# Substitutions in a minibinder against a response regulator

The target is a two-component response regulator from *Sporocytophaga*; the sequence shown may be one domain of it.

Target sequence: MEKFKSILLIEDDDICNFITTKFFSRYQISEQLHSVKDGEQALDFLRSQNDKPSFPQIILLDLFMPIMDGFEFLEEFNQIKGSLCQSPEIIVLTVTTRNKDLERAKNLGVKTILHKPFNHSYIVHLKTLIPKTNN

Starting binder sequence: SPNMTPEERQAEVQRKTNLVELGGASGKAQSEEFARKSTGEAKRTFEMLAQQFDDLGKDMAAARVTQARYDAFAAEFRRIIDGFIDALP

Modelled complex:
Amino acid sequence: MEKFKSILLIEDDDICNFITTKFFSRYQISEQLHSVKDGEQALDFLRSQNDKPSFPQIILLDLFMPIMDGFEFLEEFNQIKGSLCQSPEIIVLTVTTRNKDLERAKNLGVKTILHKPFNHSYIVHLKTLIPKTNN
Amino acid sequence: SPNMTPEERQAEVQRKTNLVELGGASGKAQSEEFARKSTGEAKRTFEMLAQQFDDLGKDMAAARVTQARYDAFAAEFRRIIDGFIDALP
Repeated sequence: MEKFKSILLIEDDDICNFITTKFFSRYQISEQLHSVKDGEQALDFLRSQNDKPSFPQIILLDLFMPIMDGFEFLEEFNQIKGSLCQSPEIIVLTVTTRNKDLERAKNLGVKTILHKPFNHSYIVHLKTLIPKTNN
Repeated sequence: SPNMTPEERQAEVQRKTNLVELGGASGKAQSEEFARKSTGEAKRTFEMLAQQFDDLGKDMAAARVTQARYDAFAAEFRRIIDGFIDALP
């Protein structure tokens, strides 16, 4: 079964983190799942894993977090992404339905926004993004 | 930082309060999703958990309940969800 090599979950809420992680484990979507609780930890992870096999192919990002929120993370990520050896796909997973928040995320380069609660259809969608090996 | 201005400190307090309420709303929404996909006693259980998330999220934000009480509730919820997800086809 094809799966991602690495996914990074940026989520401060322990219950949401548990649910998302449990779905990922149940459906074997990734070899590695890494989790951090704010945008600063996420940037540190990306810099430390640059050009390594554990560098995430997918980043699941919550917009509302302590210390450095998802919008602040996106701003900093956009400044450093040219120096990264890989271009991860950033997917927002959030509770907000406010158009100004969604537009702000889109203006910062997010193409896919998923709304909580997490559900099985999101697993189906993520599987369509798994790189094909042509073997 | 230990050198936060009073304005920065108040903004961080408000951010934390908002995050607590959003956590309750998210748990409520997730419990409602599981209730929709359940029948009988399991459905009633998730409907009750949805209400409890809403109430506890607000009570935590208002400091009417302790973190320890919220953590105990969250642990029970995780146990229930673990079993539910494991039983999915």

Structures and outcomes alike are computed from models of the interface; none of them was measured by experiment.

## I81F

I81F is predicted to weaken binding to the target sharply. In the parent sequence, binder residue I81 lies on helix 3 and packs against target F18. With F81 in its place, the model no longer settles on a reliable placement, so there are no new contacts to read. One inference is that the bulkier aromatic ring is hard to fit with the binder sitting as it does here. The parent sequence stays.

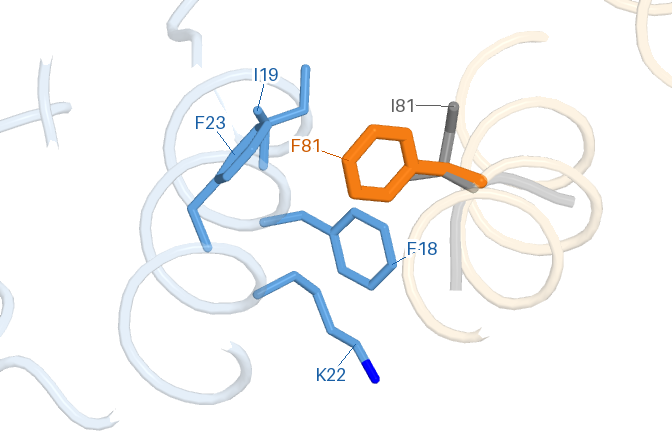
The I81F substitution with the old side chain in gray, the new one in orange and target residues F18, I19, K22 and F23 in blue. In every panel, a dashed line is a polar contact in that particular model; the text follows the consensus of the predictions, so the two can differ.

## S26I and F34W

The interface with the target after S26I and F34W together is plausibly much less stable. Both positions are on binder helix 1. S26 makes only light contact with target C16, V95 and K116, while F34 packs on target I19 and F23. Neither new side chain can be placed with confidence. Both substitutions add bulk, which may be more than the space allows, but the pair cannot be separated. The parent sequence is kept.

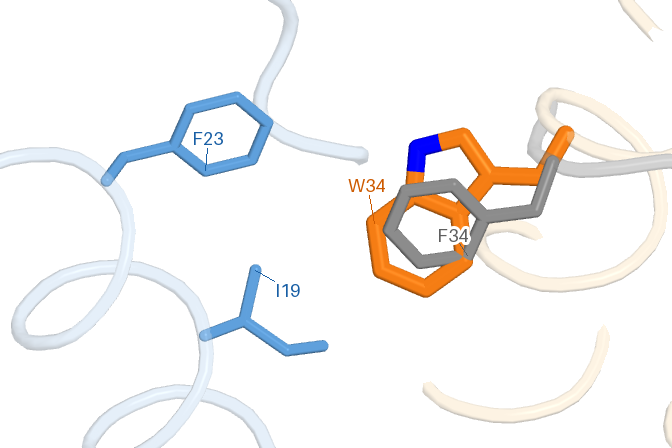
The F34W substitution beside target residues I19 and F23.

## R15D and R78G

In simulations of the complex with the target, the variant carrying R15D and R78G binds far less favorably than the parent sequence. On helix 1, R15 forms salt bridges with target D69 and E72 and a hydrogen bond to the backbone of M65. On helix 3, R78 packs on target F18. The variant has no dependable pose. R15D places a negative charge where the target is already acidic, so repulsion is a likely contributor, though R78G also removes a whole side chain. The parent sequence carries on unchanged.

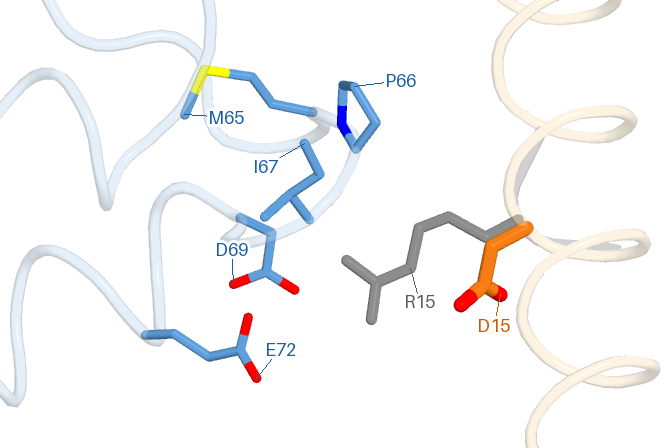
The R15D substitution near target residues M65, P66, I67, D69 and E72.

## F34Y and D86Y

Looking at F34Y with D86Y, the predicted binding verdict is unfavorable. On helix 1, Y34 still packs on target I19, but it exchanges F23 for P117 and gains a hydrogen bond to the backbone of F118. On helix 3, D86 gives up its salt bridge with target K22, and Y86 only grazes R26. Elsewhere, binder R15 loses its links to M65 and E72, and L19 its packing on F64. The lost charge pairing at K22 may outweigh the new hydrogen bond. The parent sequence remains the one to beat.

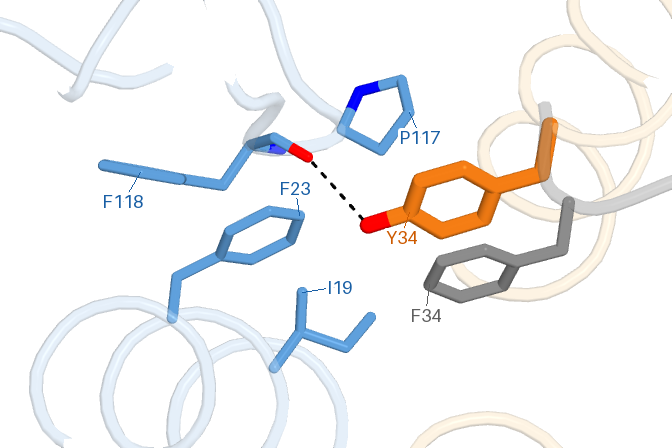
The F34Y substitution with target residues I19, F23, P117 and F118.

## D82Q and I85Q

The thing to know about D82Q combined with I85Q is that the pair is predicted to weaken the interaction with the target severely. Both residues are on helix 3. D82 packs on target F18 and forms a salt bridge with K22; I85 packs on K22, F23 and R26, and its backbone bonds to R26. No trustworthy pose emerges for the variant. Q is uncharged and polar, so it can neither pair with K22 as D82 does nor offer the greasy surface of I85. The parent sequence is retained.

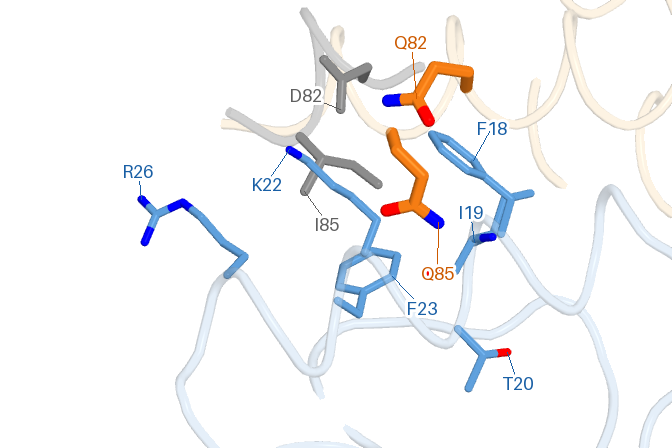
The D82Q and I85Q substitutions, with the variant laid onto the earlier design's pose, near target residues F18, I19, T20, K22, F23 and R26.

## A29P and Y70H

The predicted outcome of A29P with Y70H is a large loss of binding to the target. A29, on helix 1, packs on target P117; Y70, on helix 3, touches I15 only lightly. The model gives no firm placement for either replacement. Proline commonly disrupts a helix, so A29P may disturb helix 1 itself, but Y70H cannot be excluded as a cause. The parent sequence stands.

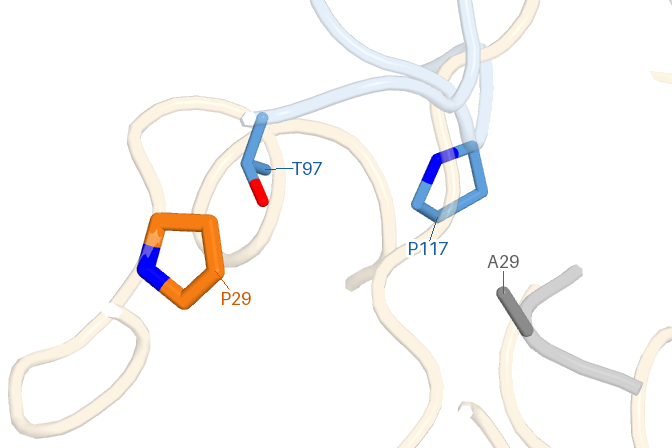
The A29P substitution, with the variant laid onto the earlier design's pose, near target residues T97 and P117.

## A29E and A87Q

A29E and A87Q together are predicted to weaken binding to the target. Small A29 rests on target P117 from helix 1, whereas A87, on helix 3, has no steady contact with the target. The contacts of the new side chains cannot be read with confidence. E29 is larger and charged, a plausible mismatch for a proline surface that a small, greasy residue suits. The role of A87Q stays open, and the parent sequence is not replaced.

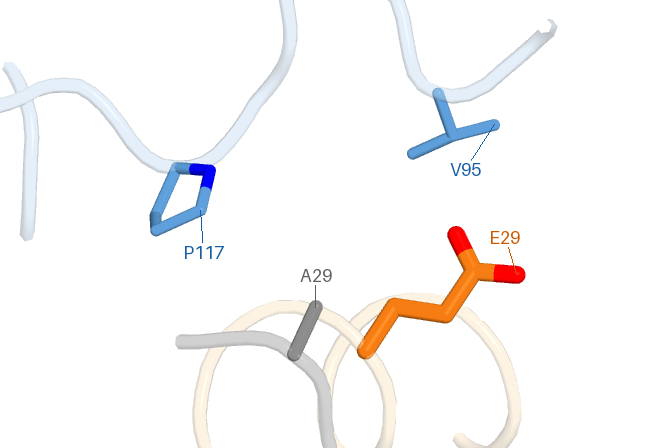
The A29E substitution near target residues V95 and P117.

## Q30E

The interface with the target after Q30E is plausibly far more stable. On helix 1, Q30 packs on target I19 and P117, and its side chain bonds to the backbone of F118. E30 instead packs on N119 and bonds to the backbone of H120. The whole binder shifts: L19 now packs on D13 and C16, and V20 on I15, while R15 lets go of M65 and E72, and L19 of F64. Since Q and E are nearly the same size, the added negative charge is the likeliest driver. This variant becomes the parent sequence.

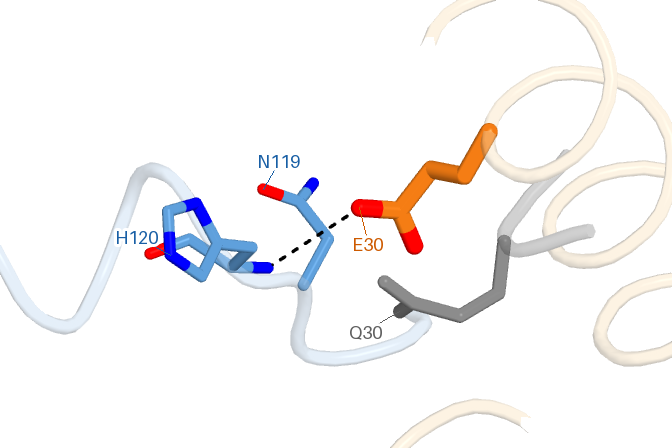
The Q30E substitution, with the old binder laid onto the new pose, near target residues N119 and H120.

## A87E

In simulations of the complex with the target, the A87E variant binds far less favorably than the parent sequence. A87, near the end of helix 3, has no steady target contact, and the variant yields no reliable pose. The contacts therefore do not explain the loss. The parent sequence, with E30, is unchanged.

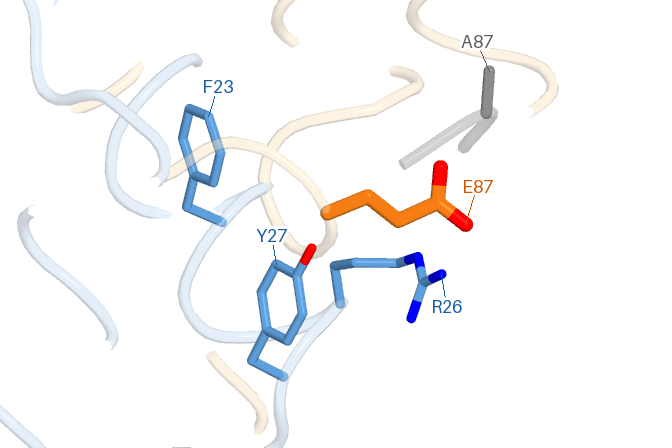
The A87E substitution, with the variant laid onto the earlier design's pose, near target residues F23, R26 and Y27.

## V20L

Looking at V20L, the predicted binding verdict is neutral. V20, on helix 1, packs on target I15, and L20 does the same. Both side chains are greasy and similar in size, which fits the absence of any real change. V20 stays in the parent sequence.

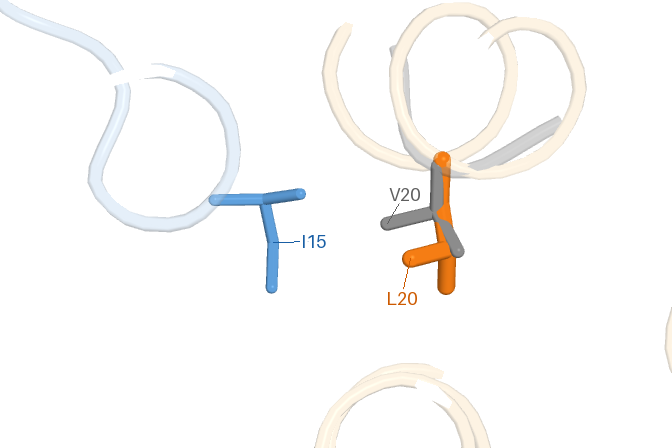
The V20L substitution beside target residue I15.

## E30M and F34G

The thing to know about E30M with F34G is that the two are predicted to weaken the interaction with the target severely. On helix 1, E30 packs on target N119 and bonds to the backbone of H120, and F34 now packs on H120. Neither M30 nor G34 keeps a steady contact. L19 and V20 also lose their earlier packing, and L19 and L22 pick up I15 and C16 instead. M30 has no charge and G34 has no side chain, so this end of helix 1 probably loses its hold. The parent sequence is kept.

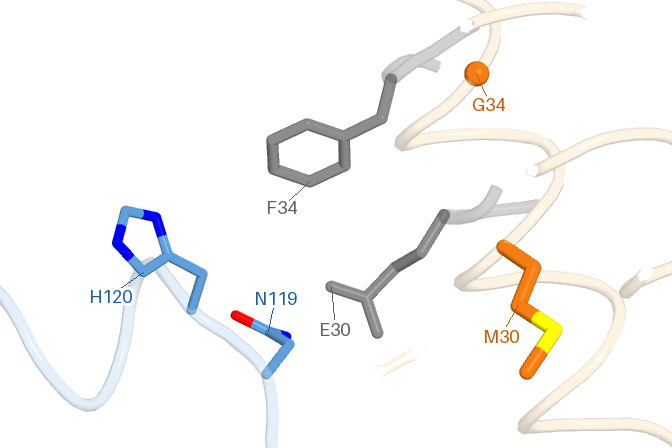
The E30M and F34G substitutions near target residues N119 and H120.

## R15K and V20L

The predicted outcome of R15K with V20L is no real change in binding to the target. In this pose R15 has no steady target contact, and K15 merely brushes D12. L20 packs on I15 just as V20 does. Both swaps preserve the character of the side chain, positive for positive and greasy for greasy, consistent with the neutral result. Neither is carried forward.

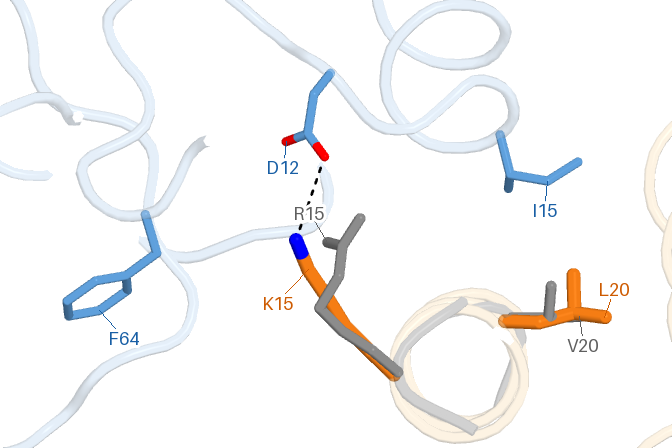
The R15K and V20L substitutions near target residues D12, I15 and F64.

## F34T and L88Y

F34T and L88Y together are predicted to weaken binding to the target greatly. On helix 1, F34 loses its packing on target H120 when it becomes T34. In the loop after helix 3, Y88 keeps H120 and the backbone hydrogen bond to R26 but gives up F23 and Y27. The pose shifts, and E30 loses both N119 and H120. T34 is small and has no aromatic ring, so it may simply offer too little surface, though L88Y shares the blame. The parent sequence remains.

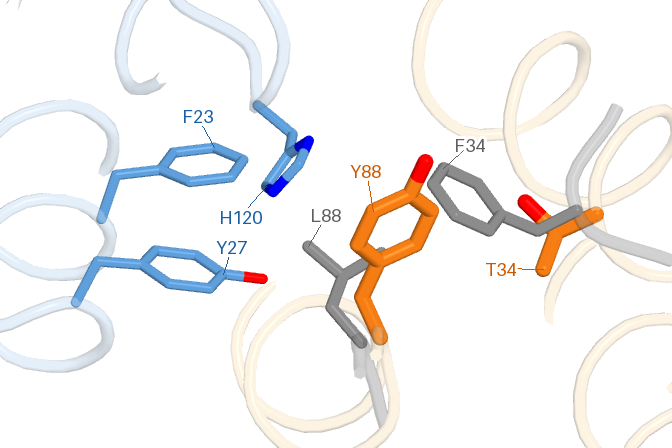
The F34T and L88Y substitutions near target residues F23, Y27 and H120.

## R15K and I81F

The interface with the target after R15K and I81F is plausibly more stable. K15 has no steady contact, as R15 had none. On helix 3, I81 packs on target F18 alone, whereas F81 reaches F18, I19, K22 and F23. F77 also gains F18, F84 gains F23, and the backbone of P89 bonds to R26. The larger aromatic surface of F81 probably helps, although R15K came with it. I81F fared badly in the starting sequence; the pose has since shifted, which may be why it is now accommodated. This variant is the new parent sequence.

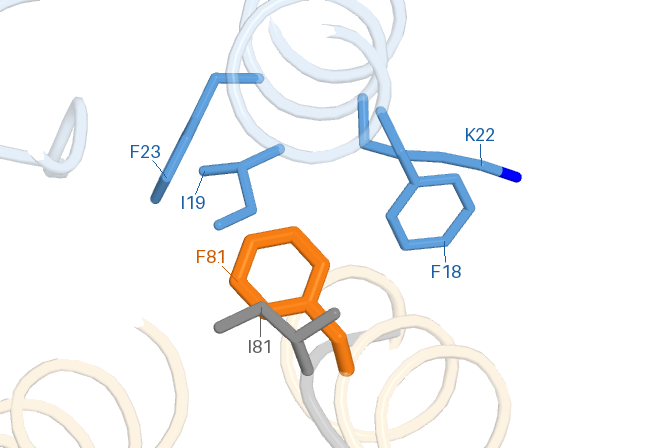
The I81F substitution near target residues F18, I19, K22 and F23.

## R78E

In simulations of the complex with the target, the R78E variant binds far less favorably than the parent sequence. R78, on helix 3, packs on target I15 and F18; E78 keeps only F18. The pose moves, and L19 trades D13 and C16 for F64, M65 and P66. The reversed charge may be unwelcome near the target's acidic stretch D12, D13 and D14. R78 is retained.

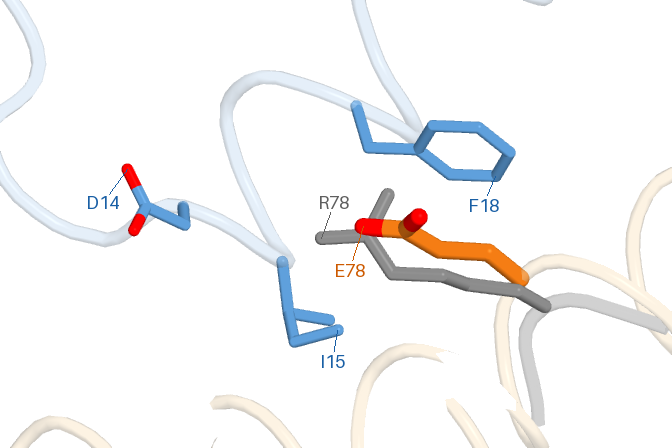
The R78E substitution near target residues D14, I15 and F18.

## F77M

Looking at F77M, the predicted binding verdict is unfavorable. F77, on helix 3, packs on target I15, F18 and I19. M77 holds I15 and I19 but loses F18. M is greasy but not aromatic, so it may be a poorer partner for the ring of F18. F77 stays in the parent sequence.

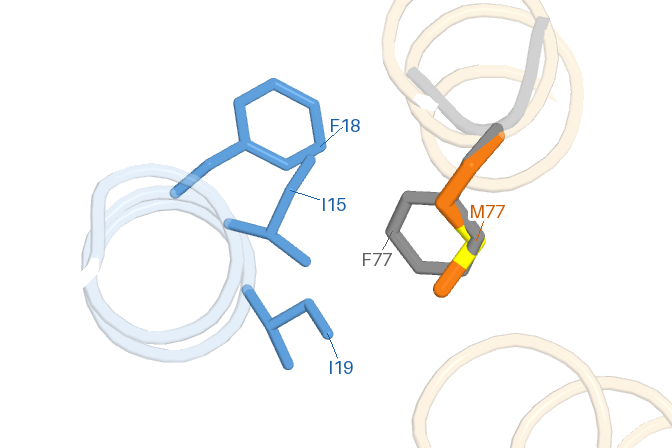
The F77M substitution near target residues I15, F18 and I19.

## L19R and F77W

The thing to know about L19R with F77W is that the pair is predicted to weaken the interaction with the target severely. L19, on helix 1, packs on target D13 and C16; F77, on helix 3, packs on I15, F18 and I19. The variant has no pose worth interpreting. W77 is larger than F77 and may not fit, but L19R also replaces a greasy side chain with a charged one, and the two effects cannot be told apart. The parent sequence holds.

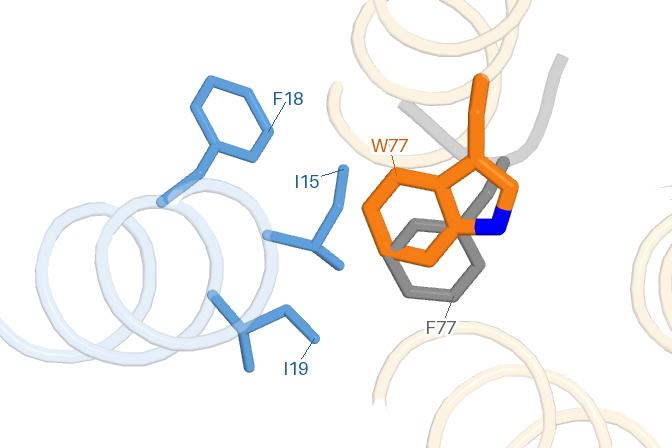
The F77W substitution near target residues I15, F18 and I19.

## E30Q

The predicted outcome of E30Q is a large loss of binding to the target. E30, on helix 1, packs on target N119 and bonds to the backbone of H120. With Q30 the model finds no dependable placement. This swap removes the charge while barely altering size, so the charge itself again appears to matter. E30 is kept.

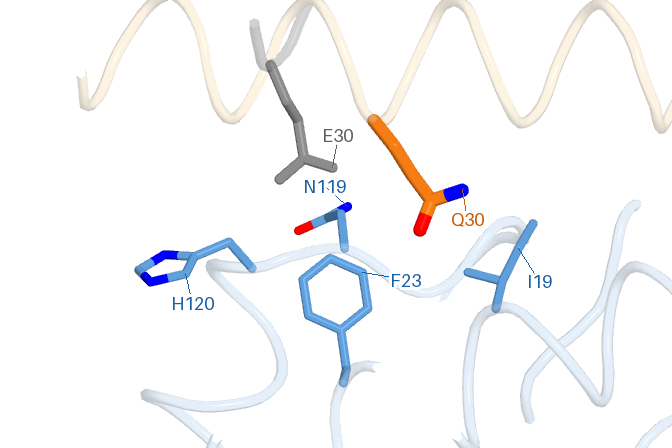
The E30Q substitution, with the variant laid onto the earlier design's pose, near target residues I19, F23, N119 and H120.

## The best design and what this target wants

The best design overall carries R15K, Q30E and I81F, and is predicted to bind far better than the starting sequence.

Final binder sequence: SPNMTPEERQAEVQKKTNLVELGGASGKAESEEFARKSTGEAKRTFEMLAQQFDDLGKDMAAARVTQARYDAFAAEFRRIFDGFIDALP

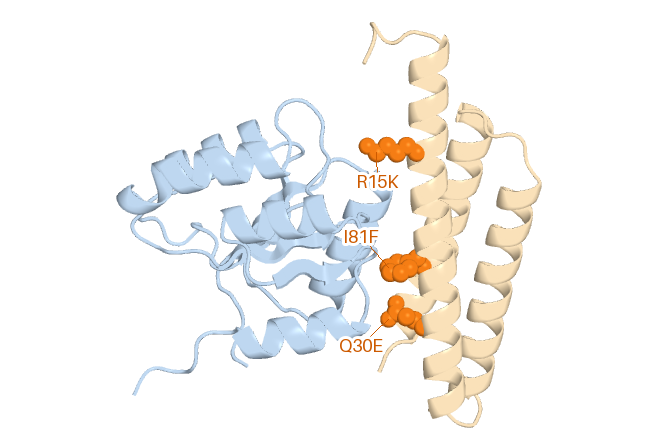
The whole final complex, with the target in pale blue, the binder in pale orange and the side chains that differ from the start as orange spheres.

The predictions favor a greasy, largely aromatic helix 3 against target I15, F18, I19 and F23. F77 is best left as F, since M costs a contact and W, tested only alongside L19R, did badly. F81 appears valuable in the shifted pose, but not in the original one. I85 and D82 should probably stay greasy and acidic respectively, with D82 paired to K22, though they were changed only together. R78 should not become negative.

On helix 1, position 30 wants a negative charge beside N119 and H120: this is the clearest lesson, because the exchange of Q and E was tested in both directions. F34 seems to want its aromatic ring, though every change there had a companion. V20 tolerates another greasy residue, and K serves about as well as R at position 15. A29 is probably best kept small.

In the closing loop, L88 and P89 supply backbone hydrogen bonds to R26, with L88 also packing on F23 and Y27. A87 is best left alone, even though the contacts do not say why. Finally, E12 sits near target D12, a clash of like charges that no variant here addresses.